Editing a minibinder against the lipoprotein TssJ

The target is the type VI secretion system lipoprotein TssJ from Thermomonas sp.: MLALVTLVVTVLGGCTSSGKLSKTLDKALQVVGLETTASKKPSTLTVQLHAGSNLNAGNSRKPSATIIKIYRLHGTQLFEQAPLNAFLNESSEKSALGTDLISVREVVLSPNIQQDVSEELTEDTAALGIVALFRTPADNRWRLAFDARNPELLRKGVTVGLHACALTTANIGLLSRYSGEPNSLASIRC

The starting binder has 64 residues: FQPTWAQLGLDDMKDYVEFLADLYYDAKRDGAPQSTIDHNKSVYELAKAYYRYRQREHRANGGQ

The site combines hydrophobic target residues (I67, L84, L88, V108, L133, F134) with basic ones in loops (R61, K62, R135) and polar or acidic ones such as S64, N85 and E106. Binder helix 1 meets the target strand carrying E106 and V108, helix 2 reaches from target A65 to L88 and R135, and helix 3 lies against target N85 and L88.

Nothing here has been made or tested, so all structures and outcomes are computed. Each mutant is built on and compared with the template, meaning the best design so far.

1. Does E18D disrupt the binder's association with the target? No, predicted association is about the same. E18, in helix 2, forms salt bridges with target R61 and R135, whereas the shorter aspartate keeps the charge but holds no lasting contact. Those bridges therefore seem dispensable. The template keeps E18.

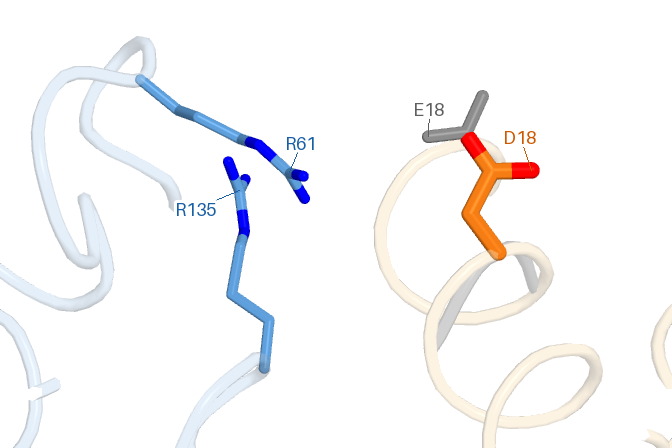
E18D beside target R61 and R135, with the old side chain gray, the new one orange and target residues blue. Each close-up shows one of several predicted models, with close polar atoms joined by dashes; the text goes by what most predictions agree on, which may be fewer bonds.

2. Suppose E18K is introduced: what happens to binding? It is predicted to weaken greatly. The same salt bridges go, but now the binder also shifts, and its F19 loses touch with target F134. Since aspartate gives up the bridges harmlessly, the likely cause is repulsion between lysine and the target's arginines.

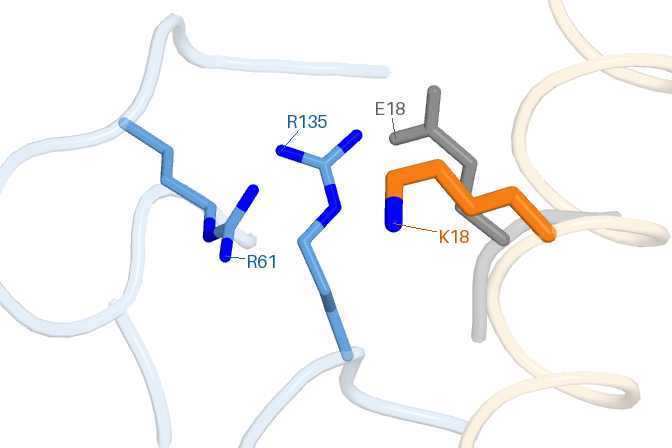
E18K with target R61 and R135.

3. Could you tell me whether Q7K improves affinity for the target? Yes, predicted affinity improves. Neither glutamine nor lysine makes a persistent target contact from this helix 1 position, although binder T4 gains contact with target I67. The effect may be indirect, through how the helix sits. Q7K joins the template.

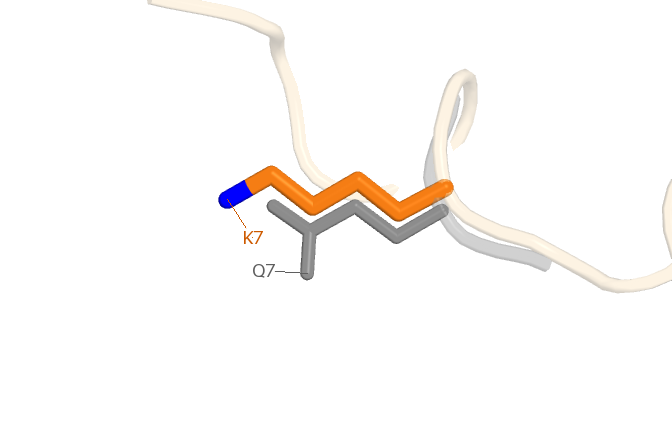
Q7K, with no target residue near enough to draw.

4. If you try H39D, what outcome do you anticipate? A decline in predicted binding. H39, in helix 3, rests against target N85 and hydrogen-bonds to its backbone. Aspartate only grazes that residue, and binder T4 loses target I67. A short, charged side chain probably covers this surface poorly, and H39 stays.

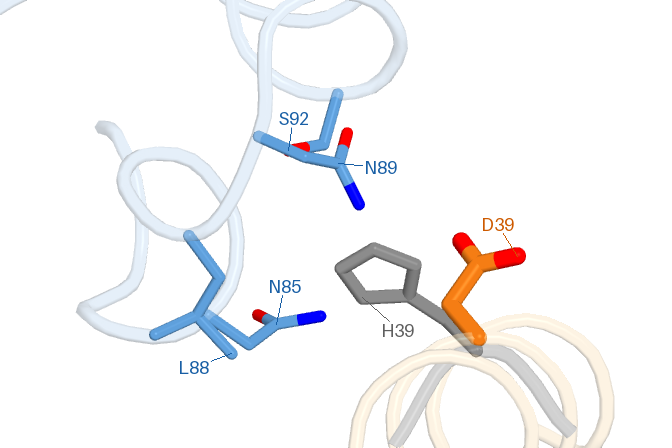
H39D with target N85, L88, N89 and S92.

5. Is F19W a gain-of-affinity edit? No, it reduces computed affinity. F19, in helix 2, nestles among target L84, L88, F134 and R135. Tryptophan keeps these neighbors, adds target L133 and hydrogen-bonds to the backbone of target R135, so the contacts do not explain the loss. Perhaps the larger ring fits only with strain.

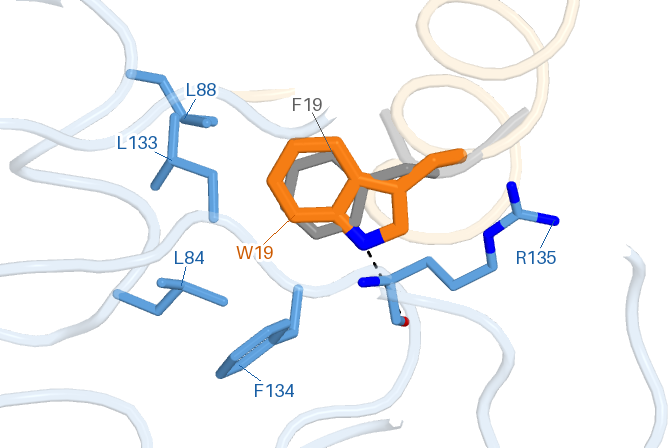
F19W among target L84, L88, L133, F134 and R135.

6. Do D15M, Y16F and L20V together disrupt association? Yes, predicted association suffers badly. In the template, these helix 2 residues touch target S64, I67 and L88, respectively, but the mutant cannot be placed reliably on the target. It removes a negative charge, drops a hydroxyl and shortens a hydrophobic side chain, and any of these could contribute.

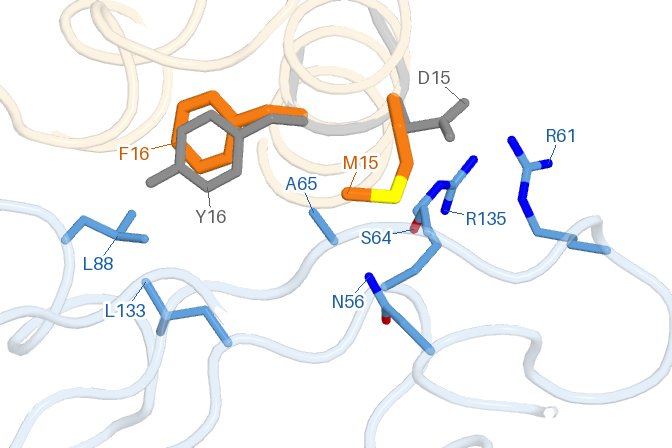
D15M and Y16F overlaid on the template's pose, with target N56, R61, S64, A65, L88, L133 and R135.

7. Suppose V43S is introduced: how does binding respond? It is expected to weaken. V43, in helix 3, sits against target L88, while serine only brushes target L88 and N89. The smaller, polar side chain probably leaves the leucine less well buried, and the template keeps its valine.

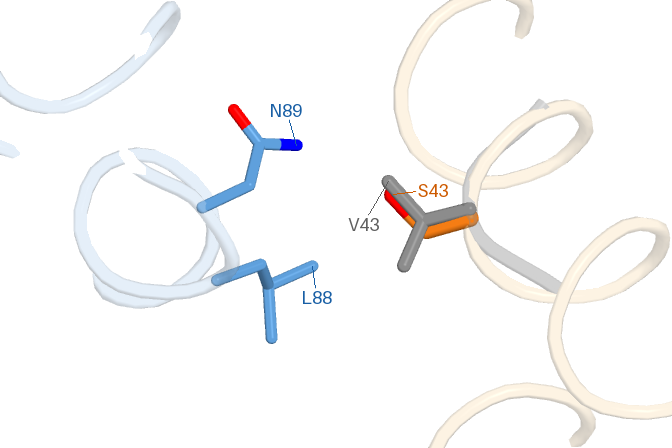
V43S with target L88 and N89.

8. Can you say whether D22E, L23T and N40D improve affinity? No, predicted affinity drops sharply. In the template, D22 has no stable partner, L23 leans on target L88, and N40 hydrogen-bonds to target N85. The mutant has no dependable bound arrangement. Losing hydrophobic cover at position 23 or the amide at position 40 is a plausible cause, but neither edit is isolated.

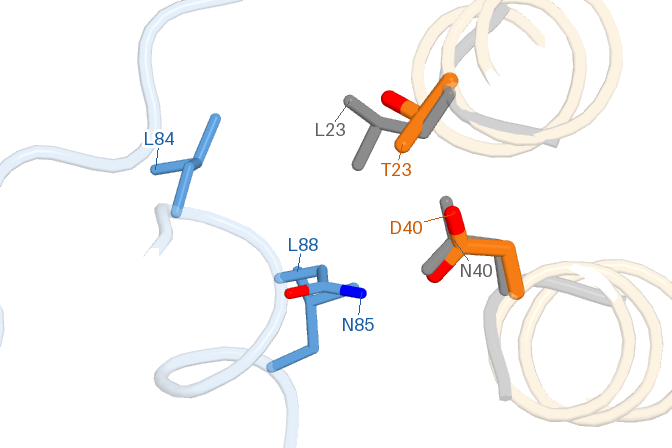
L23T and N40D overlaid on the template's pose, with target L84, N85 and L88.

9. If you try D11I, what do you expect for binding? A large predicted decline. D11, in helix 2, only skims target K62, and isoleucine makes no regular contact, so direct contacts hardly explain a loss this size. Charges act at a distance, however, and the aspartate may help the binder complement the target's basic loops.

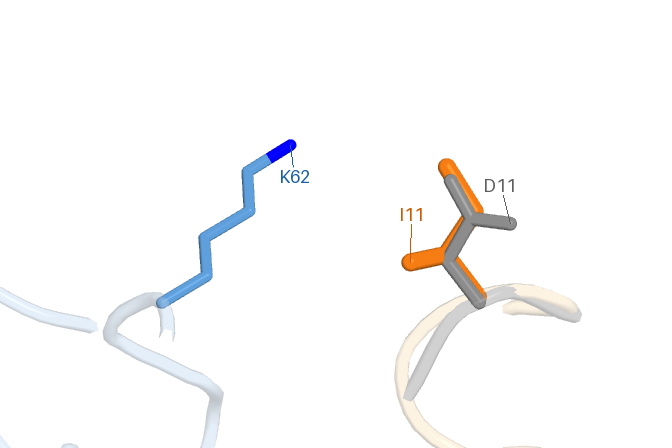
D11I near target K62.

10. Is T4V with H39F and L46A a gain-of-affinity combination? Yes, modelled affinity improves. In helix 1, V4 keeps threonine's contacts with target I67 and E106, adds V108, and hydrogen-bonds to E106 through its own backbone. In helix 3, F39 gives up histidine's hydrogen bond but spreads across target N85, L88, N89 and S92. Position 46 has no lasting contact before or after. Broader packing may explain the gain, though no single edit can take the credit. All three enter the template.

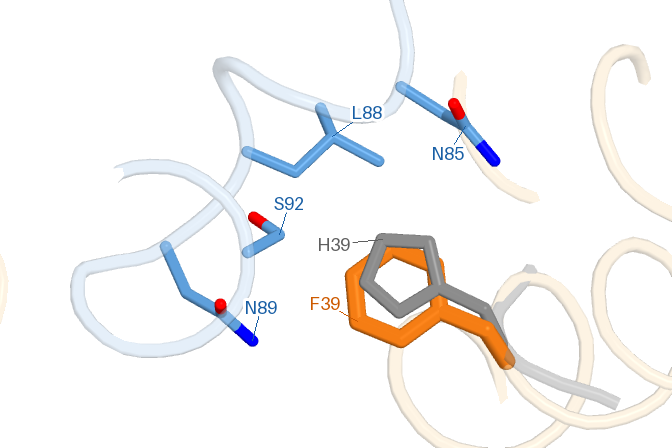
H39F with target N85, L88, N89 and S92.

11. Does A49E disrupt association? No, computed association is essentially unaffected. Neither side chain engages the target from this helix 3 position, which probably explains why the added charge is tolerated. Binder D15 picks up contact with target S64 without clear benefit, and the template keeps A49.

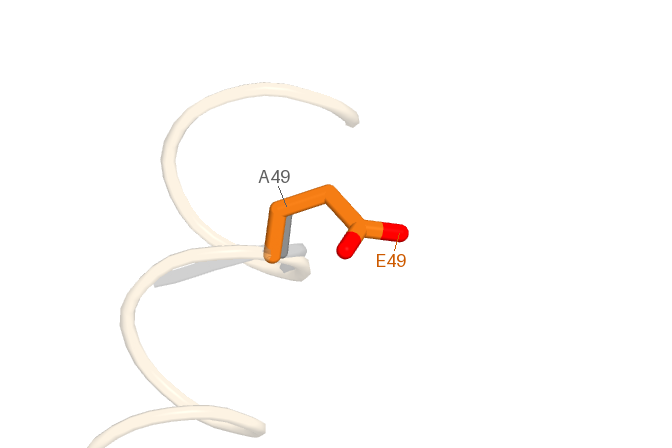
A49E, with no target residue close enough to show.

12. Suppose L8K, D11N and L20I are introduced: what happens to binding? It is predicted to weaken severely. In the template, loop residue L8 touches target V108, D11 grazes target K62, and L20 meets target L88. No trustworthy pose emerges for the mutant. Removing the charge of D11 echoes mutant 9, but a lysine at a hydrophobic contact or altered branching at position 20 could also be responsible.

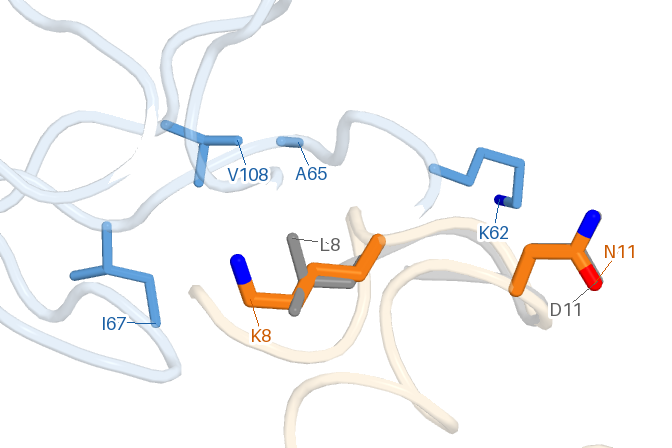
L8K and D11N overlaid on the template's pose, with target K62, A65, I67 and V108.

13. Could you tell me whether D15N improves affinity? No, predicted affinity is steady. D15 forms a salt bridge with target R135, while asparagine lies against target S64 and R135 and hydrogen-bonds to both. Binder D12 also gains a hydrogen bond to target S64. These bonds may offset the lost charge pairing. The template keeps D15.

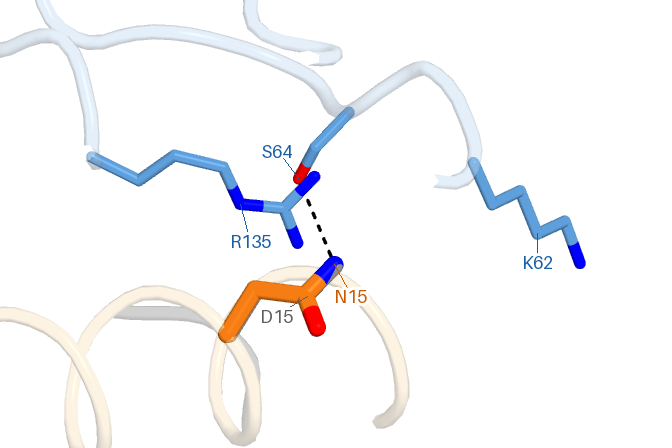
D15N with target K62, S64 and R135.

14. If you try V4F, L23K and F39M, what outcome do you anticipate? A steep decline in modelled binding. F4 loses target V108 and the hydrogen bond to E106, and M39 loses target N85 and L88. K23 reaches the backbone of target R135 but brings a charge beside hydrophobic L84 and L88. Elsewhere, binder D22 replaces D15 as the salt-bridge partner of target R135, and binder D12 loses its hydrogen bond to target A65. New contacts from binder F19 and T36 apparently cannot compensate, and the blame cannot be assigned to one edit.

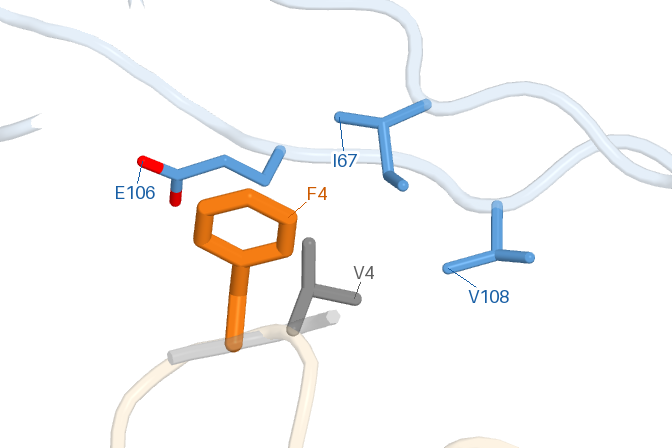
V4F with target I67, E106 and V108.

15. Is D15F with L20A and L23I a gain-of-affinity combination? No, it greatly reduces predicted affinity. In the template, D15 pairs with target R135, and both leucines lie against target L88. The mutant's placement is too uncertain to read contacts from. Losing the charge while shrinking or reshaping the hydrophobic side chains may leave helix 2 poorly anchored.

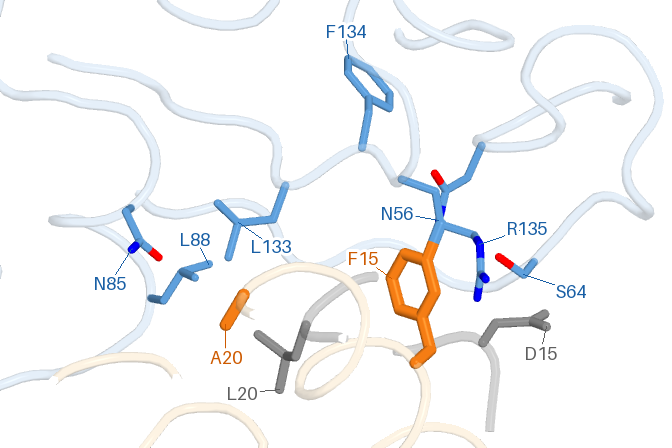
D15F and L20A with target N56, S64, N85, L88, L133, F134 and R135.

16. Do Q2K, Q34E and F39H disrupt association? No, predicted association hardly changes. Binder positions 2 and 34 hold no lasting contact either way. H39 trades the phenylalanine's broad contact for its former hydrogen bond to target N85. Binder D12 and D15 gain hydrogen bonds to target S64, while V4 loses target V108 and its bond to E106. F39 thus seems replaceable in this setting, although the template is unchanged.

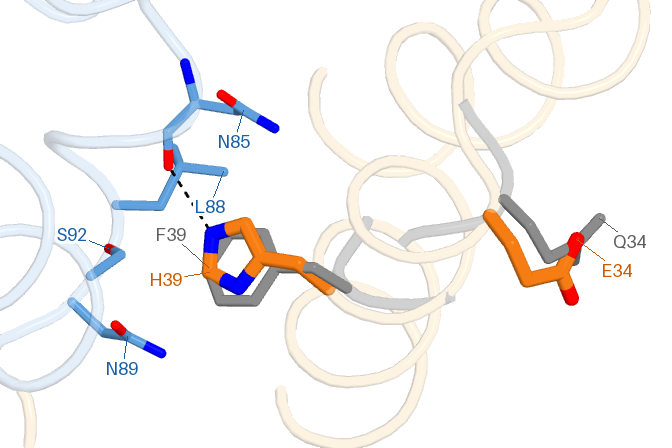
F39H and Q34E, with target N85, L88, N89 and S92.

17. Suppose Q2P is introduced: how does binding respond? It is predicted to improve. Neither residue holds the target from this loop position, but proline restricts the backbone and may settle the start of helix 1. Binder K7 now reaches target V108, L8 meets target I67, and D12 hydrogen-bonds to target S64, while V4 gives up target V108 and its bond to E106. Q2P joins the template.

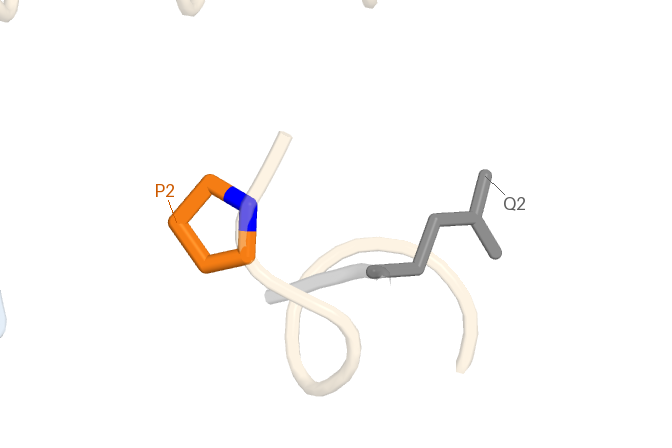
Q2P, with no target residue near enough to draw.

18. Can you say whether K7R improves affinity? No, computed affinity is about level. Arginine keeps lysine's contact with target V108 and adds a hydrogen bond to the backbone of target E106. That bond may gain little over the bonds to water it replaces. The template keeps K7.

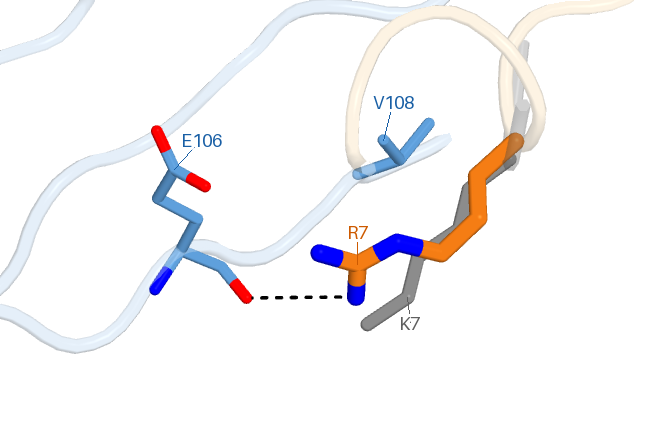
K7R with target E106 and V108.

The best design overall is mutant 17, which carries Q2P, T4V, Q7K, H39F and L46A. It is predicted to bind far better than the starting binder, and its interface is modelled with confidence.

Its sequence is: FPPVWAKLGLDDMKDYVEFLADLYYDAKRDGAPQSTIDFNKSVYEAAKAYYRYRQREHRANGGQ

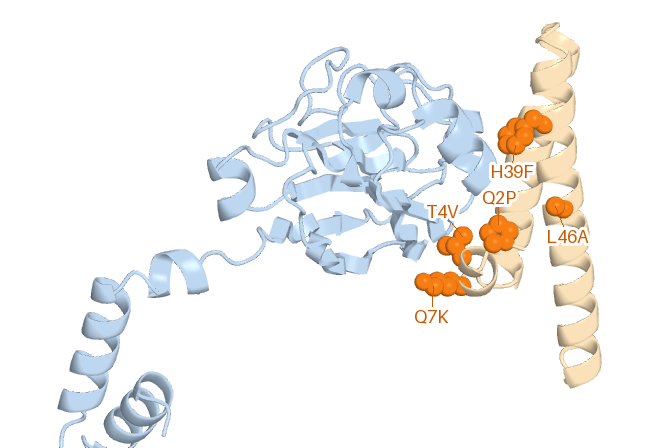
The final complex, with the target pale blue, the binder pale orange and side chains that differ from the start as orange spheres.

The predictions favor a binder that surrounds target L88 with hydrophobic side chains: F19, L20, L23 and V43, joined by phenylalanine or possibly histidine at position 39. Single edits argue against tryptophan at 19, aspartate at 39 and serine at 43, while the case for the two leucines rests on combined edits. Binder V4, K7, L8 and Y16 cover a second patch around target I67 and V108. Lysine or arginine suits position 7, and proline at position 2 appears to help indirectly.

Facing the target's basic loops, the predictions favor acidic or polar side chains: aspartate at binder position 11, either acid at 18, and aspartate or asparagine at 15. Binder D12 supplies hydrogen bonds to target S64 and A65, and binder N40 to target N85. The clearest things to avoid are lysine at position 18 and isoleucine at position 11, each of which alone brings a large loss in predicted binding.